Researcher: The target is a heavy-metal-associated domain-containing protein from Verrucomicrobium: MKRFAQSLSLLLAAASLPLLGADPVAKGTEYTATVSGIVCASCKAHVTEALKKLPGVTAVEVTKGAEANTQKVTFAASTDTLTKQDAVNALGESASQYQILSLDKTAK

The starting antibody Fv, numbered sequentially along each chain, is: VH: QVQLQQSGTELMRPGASVKISCKAFGYTFTDYAMNWMKQRPGQGLDWIGYIFTNTGRSTNNRKFKGKATLTVDRSSSTAYMELSSLTSEDSAVYYCARFDYDDLSFDYWGQGTLVTVSA VL: DIVLTQSPTYLAVSLGQRATISCRASESLLFEDDNYLHWYQQKPGQPPKLLIYRATNLESGIPARFSGSGSRTDFTLTINPVETDDVATYYCQQSYKLPSTFGSGTKLEIK

This is the structural model for those sequences.
């Protein structure tokens, strides 16, 4: 089981546990992005750091995507209004290497 | 049962171009990126670049920008590398290798293609 | 670029003994709990073959006498016991960041 799976389980179990930082919404809204261009370990780090700029995002998991040559990137945010363009903007200059193919809510 | 079969030995003159092929067997070609490596006699391995076999997008090591061009033909499950403006420094064995997205390793390699550029 | 320094360049080991090959990275290869350092075996006239991925994981079909250890910048490939089939050159490779890079190799011989 990968780190994020353990972190995600901790987040699910920690619906009653506080996170670092004063986030009033313990659960947040879960999102799943499909991303291409993650071909190195530091590539994963670049994407995760960029997405943490989004409101309330403190943990980002990168796992194998359903589509060939893609990765599934999951995170919880403090708002339910994030769009694909918001994720692209968070990548900034990195958006030329890491393509956000889709962004969907995974939990209500 | 996964196999990568490369084209045969190339004997080339300076200034010419050469195109090497790497045909994939035993797996879905578009599910894995293809990487290329250079190995000169008595020297280690240099990573040339990769190509996403589903889209044809590629990235080269800056050391090989302008030297190597990576392409694919999805209908034949074949990746290609073209080396341009050949010099004696391009004399090497060239390998294709399949990229494992989970482990970020090169799990299967082609048999190699010897390119000799005579001075 | 990440430089991988292998030692020794040449290694002569008696049959049945232990061979130990070192790879040192110029930067940490650790991301989360995994080190993105891989080991390959290359016999004369053959392509490299993956032995160990992510520092410690044995590739399917590779004999258990091969093992990998280490973390961050210091990594070791161990062959125990050494057999005649192990005469080859061994390379470490990192996929921590682009460009991917290889060590200069360690040639194993039977003495």
């Amino acid at each position: 089981m990968k780190r994020f799976a353990q972190s995600l389980s901790l987040l699910l179990a920690a619906a009653s546990l506080p996170l670092l930082g004063a986030d009033p919404v313990a659960k947040g809204t879960e999102y799943t992005a499909t991303v291409s261009g993650i071909v190195c370990a530091s590539c994963k780090a670049h994407v995760t750091e960029a997405l943490k700029k989004l409101p309330g995002v403190t943990a980002v998991e990168v796992t194998k995507g359903a589509e060939a040559n893609t990765q599934k990137v999951t995170f919880a945010a403090s708002t339910d209004t994030l769009t694909k363009q918001d994720a692209v903007n968070a990548l900034g200059e990195s958006a030329s290497q890491y393509q956000i193919l889709s962004l969907d809510k995974t939990a209500k | 049962q996964v196999q990568l079969q490369q084209s045969g030995t190339e004997l080339m003159r300076p200034g010419a171009s050469v195109k090497i092929s790497c045909k994939a067997f035993g797996y879905t070609f578009t599910d894995y990126a293809m990487n290329w490596m250079k190995q000169r006699p008595g020297q280690g391995l240099d990573w040339i670049g990769y190509i996403f076999t589903n889209t044809g997008r590629s990235t080269n090591n800056r050391k090989f920008k302008g030297k190597a061009t990576l392409t694919v033909d999805r209908s034949s499950s074949t990746a290609y590398m073209e080396l341009s403006s050949l010099t004696s420094e391009d004399s090497a064995v060239y390998y294709c290798a399949r990229f494992d997205y989970d482990d970020l390793s090169f799990d299967y390699w082609g048999q190699g293609t010897l390119v000799t550029v005579s001075a | 670029d990440i430089v991988l320094t292998q030692s020794p360049t040449y290694l002569a080991v008696s049959l049945g003994q232990r061979a130990t090959i070192s790879c040192r990275a110029s930067e940490s290869l650790l991301f989360e709990d995994d080190n993105y350092l891989h080991w390959y075996q290359q016999k004369p006239g053959q392509p490299p073959k993956l032995l160990i991925y992510r520092a410690t994981n044995l590739e399917s079909g590779i004999p258990a006498r091969f093992s990998g250890s280490g973390s961050r910048t210091d990594f070791t490939l161990t062959i125990n016991p050494v057999e005649t089939d192990d005469v080859a050159t061994y390379y470490c490779q990192q996929s921590y960041k682009l460009p991917s890079t290889f060590g200069s190799g360690t040639k194993l011989e039977i003495k």

Modeller: Every structure and binding effect discussed here is computed rather than measured.

Researcher: Light Tyr36 touches target Ala41 and hydrogen-bonds to target Lys44, while light Ser95 bonds backbone to backbone with that alanine. Which way does binding move with light Y36L + light S95Y?

Modeller: Sharply downward, in the prediction. No reliable pose emerges, so contacts cannot explain the drop or separate the swaps.

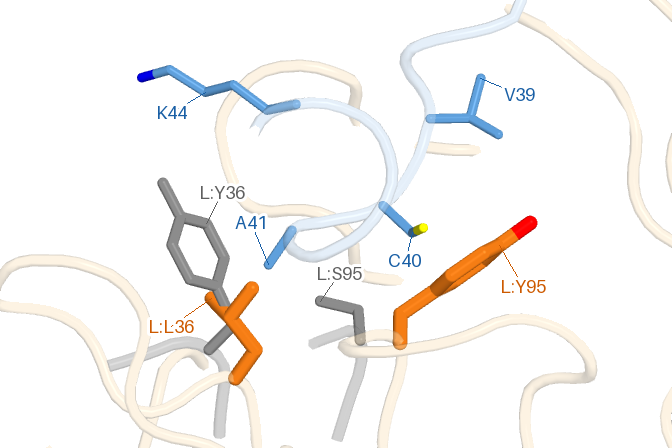
Light S95Y + light Y36L beside target Ala41 and Lys44, with old side chains gray, new ones orange and target residues blue. Dashes in these pictures mark polar contacts in a single prediction; the discussion ignores those that don't recur across predictions.

Researcher: Heavy Asn54 and Tyr101 hydrogen-bond to target Asn69, the former also to target Ala68's backbone. Does heavy N54L + heavy Y101F + light Y36N make a weaker binder?

Modeller: Yes, a weaker one is predicted. All three positions keep their packing but lose their hydrogen bonds, including light Tyr36's to target Lys44. That probably outweighs the contacts gained elsewhere.

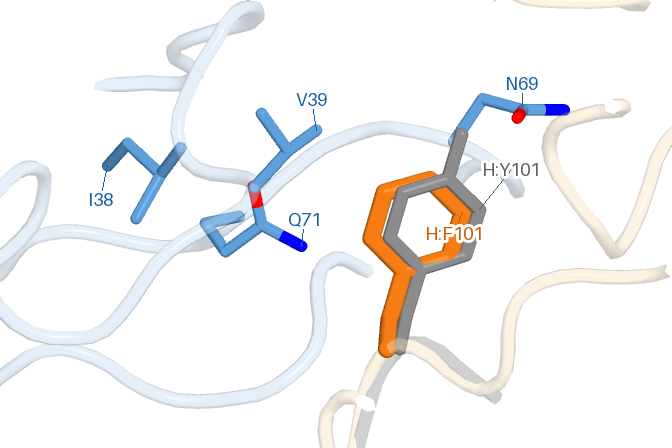
Heavy Y101F near target Val39, Asn69 and Gln71.

Researcher: Heavy Tyr50 rests on target Val39, and light Phe31 on target Ala41, Lys44 and Ala45. Is heavy Y50H + light F31I worse than the parent sequence, our best so far?

Modeller: Yes, it is expected to bind worse. Histidine still meets the valine, but isoleucine reaches only target Ala41, suggesting that this helix needs a broad ring to cover it.

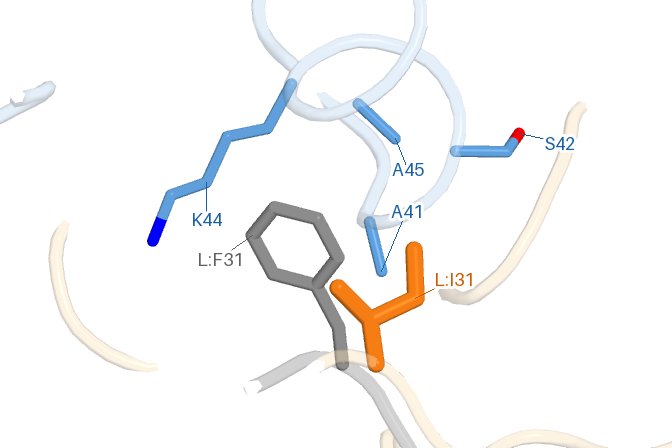
Light F31I beside target Ala41, Lys44 and Ala45.

Researcher: Heavy Tyr32 grazes target Asn69, light Phe31 covers the helix, and light Asp34 has no lasting contact. Does heavy Y32L + light F31V + light D34Y give the target a stronger partner?

Modeller: No, a weaker one, as modelled. Valine also reaches only target Ala41, and light Tyr96 stops packing there. The other swapped positions remain peripheral, so lost helix coverage is again the likely cause.

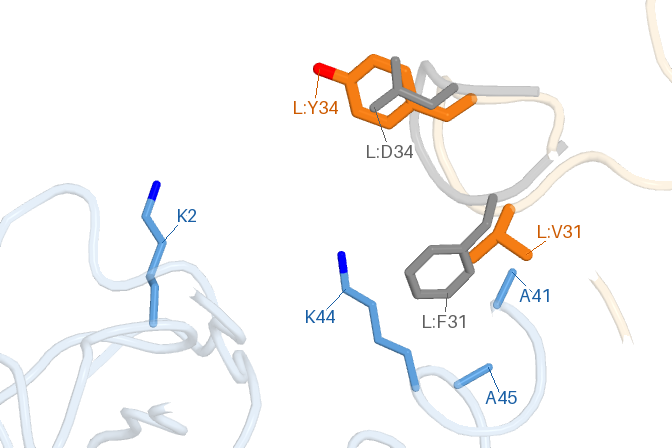
Light F31V + light D34Y with target Lys2, Ala41, Lys44 and Ala45.

Researcher: Heavy Tyr50 and light Leu98 share target Val39, and the leucine also touches target Cys40. Where does binding go with heavy Y50F + light Y36W + light L98Y?

Modeller: Downward, by prediction. Heavy Phe50 keeps its contact, but light Trp36 lacks the bond to target Lys44, and light Tyr98 trades target Cys40 for Gln97. Either loss could matter, despite gains elsewhere.

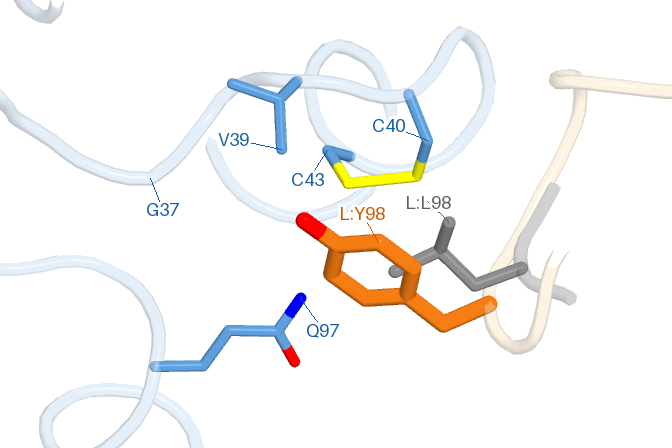
Light L98Y near target Val39, Cys40 and Gln97.

Researcher: Heavy Asp102 only brushes target Lys64, whereas light Tyr36 bonds to target Lys44. Does heavy D102S + light Y36D weaken the binder?

Modeller: Yes, this variant is predicted to be far weaker. Its pose is too uncertain to read, though aspartate plausibly lacks the reach and packing surface of tyrosine, even with a lysine nearby.

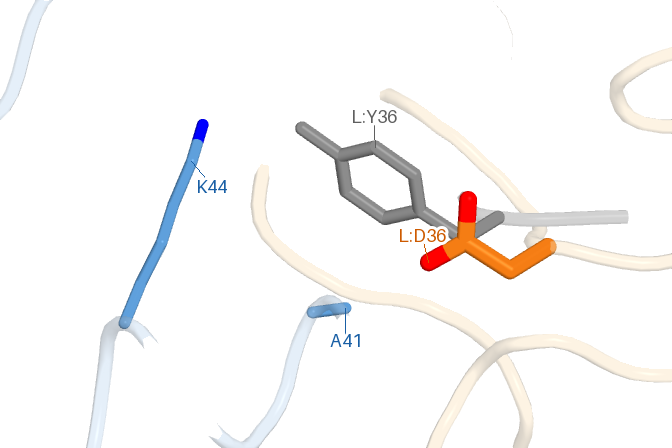
Light Y36D with target Ala41 and Lys44.

Researcher: Heavy Thr30's backbone bonds to target Asn69, while heavy Asp31 and Tyr32 skim that loop. Is the binder worse after heavy T30I + heavy D31Y + heavy Y32M?

Modeller: No, computed binding is about the same. The backbone bond survives, and heavy Tyr31 settles against target Ala68. These positions seem tolerant of different side chains.

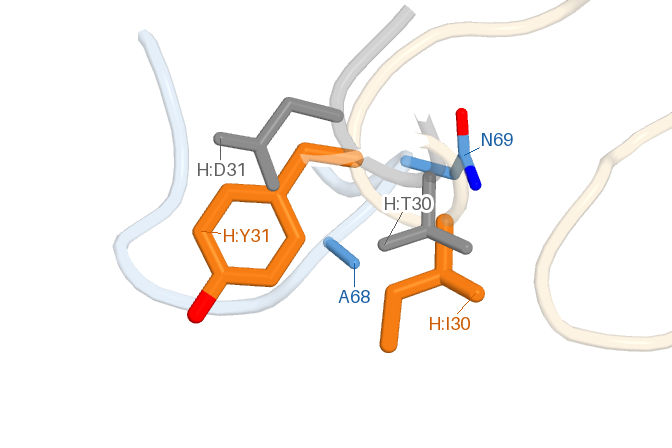
Heavy T30I + heavy D31Y beside target Ala68 and Asn69.

Researcher: Heavy Phe52 lies against target Gly37, Val39 and Asn69, and heavy Thr53 hardly reaches that asparagine. Does heavy F52W + heavy T53L make a stronger partner?

Modeller: No, a weaker one is predicted. Both positions keep their contacts, and heavy Asp102 gains a salt bridge to target Lys64, so the contacts leave this decline unexplained.

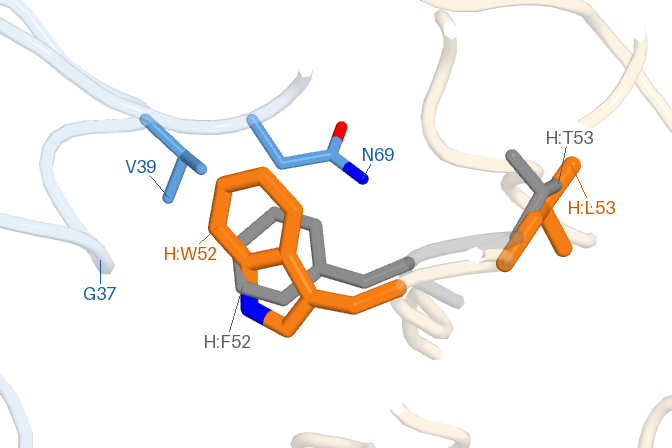
Heavy F52W + heavy T53L near target Gly37, Val39 and Asn69.

Researcher: Heavy Asp31 grazes target Ala68 and Asn69, and heavy Leu104 sits on target Cys40. Which way does binding move with heavy D31T + heavy L104F?

Modeller: Upward, in the prediction, and this variant becomes the parent sequence. Heavy Phe104, in CDR-H3, spans target Val39, Cys40 and Lys44, while light Leu98 gains target Cys43. The threonine stays marginal, so the ring's wider nonpolar surface is a plausible reason, though neither swap is isolated.

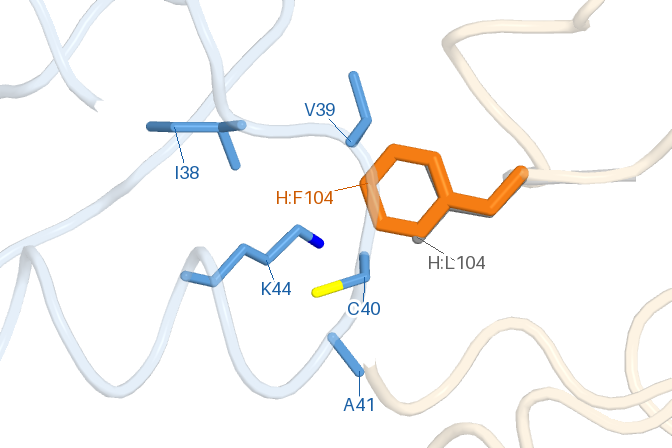
Heavy L104F beside target Val39, Cys40 and Lys44.

Researcher: Heavy Phe104 and light Phe31 now both touch target Lys44. Does heavy F104M + light F31I make the binder weaker?

Modeller: Yes, weaker as modelled. Methionine meets target Cys40 and Ala41, isoleucine only the alanine, and neither reaches the lysine. Flat rings may suit its long hydrocarbon stem better.

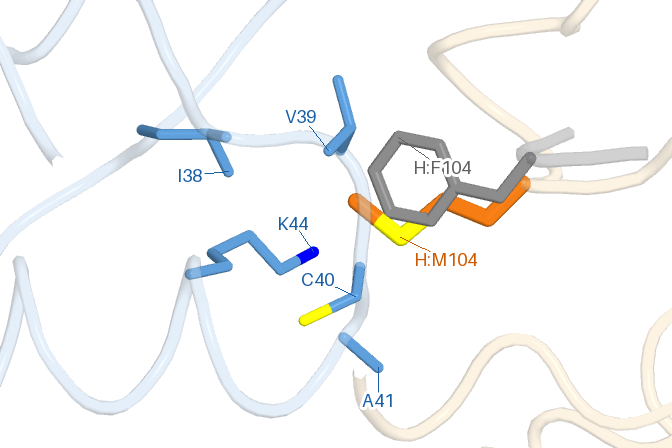
Heavy F104M near target Cys40, Ala41 and Lys44.

Researcher: Heavy Thr31 skims target Ala68 and Asn69, heavy Phe52 covers target Gly37 and Val39, and light Glu32 makes no stable contact. Is heavy T31D + heavy F52L + light E32Q worse than the parent sequence?

Modeller: No, predicted binding is about equal, so the parent sequence stays. Leucine makes only glancing contact, but the aspartate packs against target Ala68 and forms a backbone bond with target Asn69, perhaps compensating.

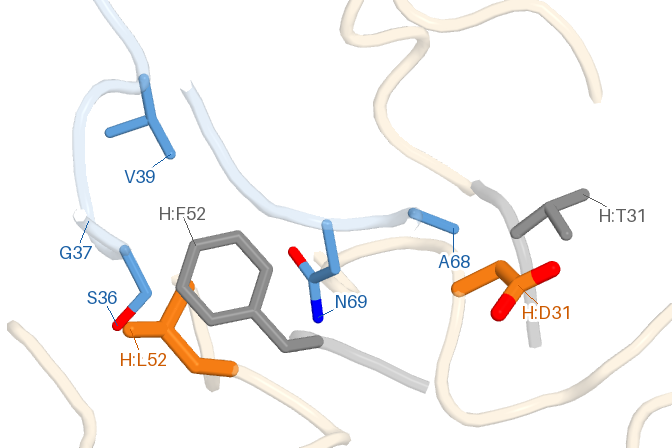
Heavy F52L + heavy T31D with target Gly37, Val39, Ala68 and Asn69.

Researcher: Heavy Tyr101 bonds to target Asn69, and light Phe31 lies along the helix. Does heavy Y101K + light F31Y give the target a stronger partner?

Modeller: Yes, a stronger one is predicted, and both swaps carry forward. The lysine hydrogen-bonds to target Gly65's backbone, and its own backbone to target Gln71. Its flexible amine probably suits the loop's carbonyls, while tyrosine preserves the helix contacts. Either swap may contribute.

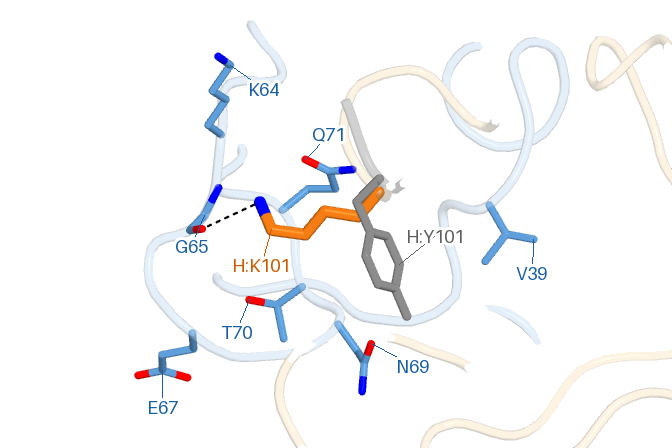
Heavy Y101K among target Gly65, Asn69 and Gln71.

Researcher: Heavy Arg57 hydrogen-bonds to target Gln99 and the backbone of target Ser96, and light Leu98 touches target Val39. Where does heavy R57P + light L98F take binding?

Modeller: Far downward, as computed. Proline cannot donate those bonds, and both light Phe98 and heavy Phe52 miss target Val39. Lost polar contacts and disturbed packing are both plausible causes.

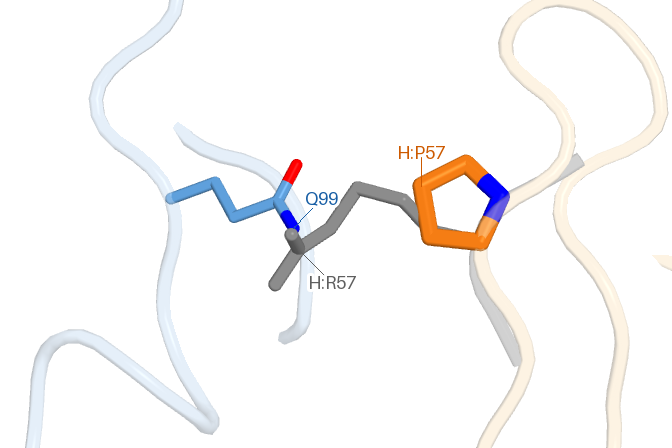
Heavy R57P near target Gln99, with the old binder laid onto the new pose.

Researcher: Heavy Thr55 has no regular contact, heavy Asp102 leans on target Lys64, and light Lys97 brushes target Cys40 and Ser42. Does heavy T55E + heavy D102T + light K97E weaken the binder?

Modeller: It is predicted to be stronger, in fact, and becomes the parent sequence. Heavy Glu55 packs against and hydrogen-bonds to target Asn69, and other heavy residues gain contacts with target Glu67 and Ala68, though some earlier contacts go. The other swapped residues touch only lightly. Glutamate's reach toward the amide may help, but the swaps cannot be separated.

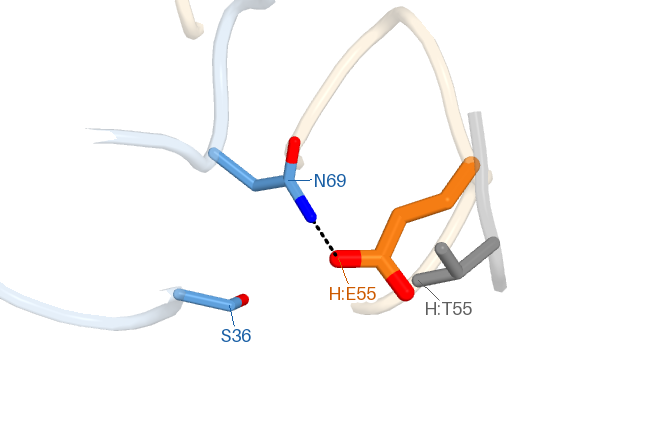
Heavy T55E beside target Ser36 and Asn69.

Researcher: Heavy Glu55 holds target Asn69, while heavy Phe99 and Phe104 both meet target Val39. Is the binder worse after heavy E55H + heavy F99V + heavy F104M?

Modeller: Yes, far worse by prediction. There is no dependable pose to explain it, though removing both rings may undo the packing around the valine.

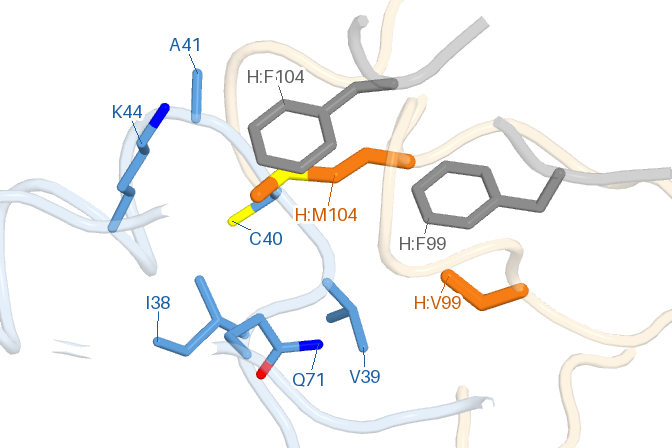
Heavy F104M + heavy F99V with target Val39, Cys40 and Lys44.

Researcher: Which variant is best overall?

Modeller: The one carrying heavy D31T + T55E + Y101K + D102T + L104F and light F31Y + K97E, predicted to bind far better than the start: VH: QVQLQQSGTELMRPGASVKISCKAFGYTFTTYAMNWMKQRPGQGLDWIGYIFTNEGRSTNNRKFKGKATLTVDRSSSTAYMELSSLTSEDSAVYYCARFDKTDFSFDYWGQGTLVTVSA VL: DIVLTQSPTYLAVSLGQRATISCRASESLLYEDDNYLHWYQQKPGQPPKLLIYRATNLESGIPARFSGSGSRTDFTLTINPVETDDVATYYCQQSYELPSTFGSGTKLEIK

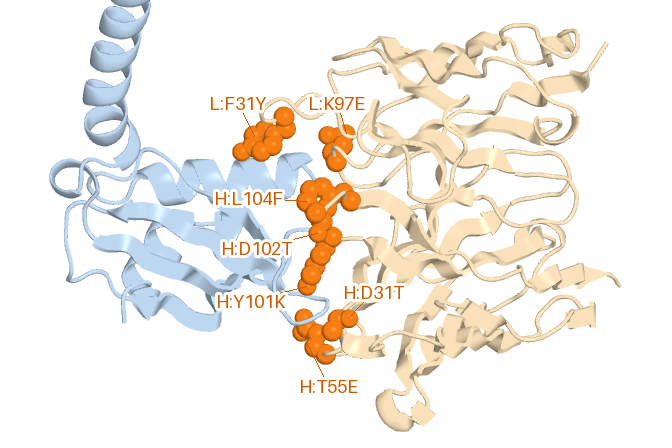
The final complex, with the target pale blue, the binder pale orange and side chains that differ from the start as orange spheres.

Researcher: What does this target want from a binder?

Modeller: The predictions favor aromatic cover from target Val39 to Ala45: heavy Tyr50, Phe99 and Phe104, with phenylalanine or tyrosine at light position 31. They favor keeping light Leu98 on the valine, light Tyr36 bonded to target Lys44, and the backbones of light Ser95 and Tyr96 bonded to the start of the helix.

From target Lys64 to Gln71, they favor polar partners: heavy Asn54 and Glu55 for the asparagine, and heavy Lys101 for the backbone. Heavy Arg57, which ends up bonded to target Ser36, also seems worth keeping, while heavy positions 30 to 32 appear more forgiving.

They disfavor small branched residues at light 31, replacing light Tyr36, rings at light 98, proline at heavy 57 and methionine at heavy 104. Because the swaps come in groups, each of these preferences is an inference.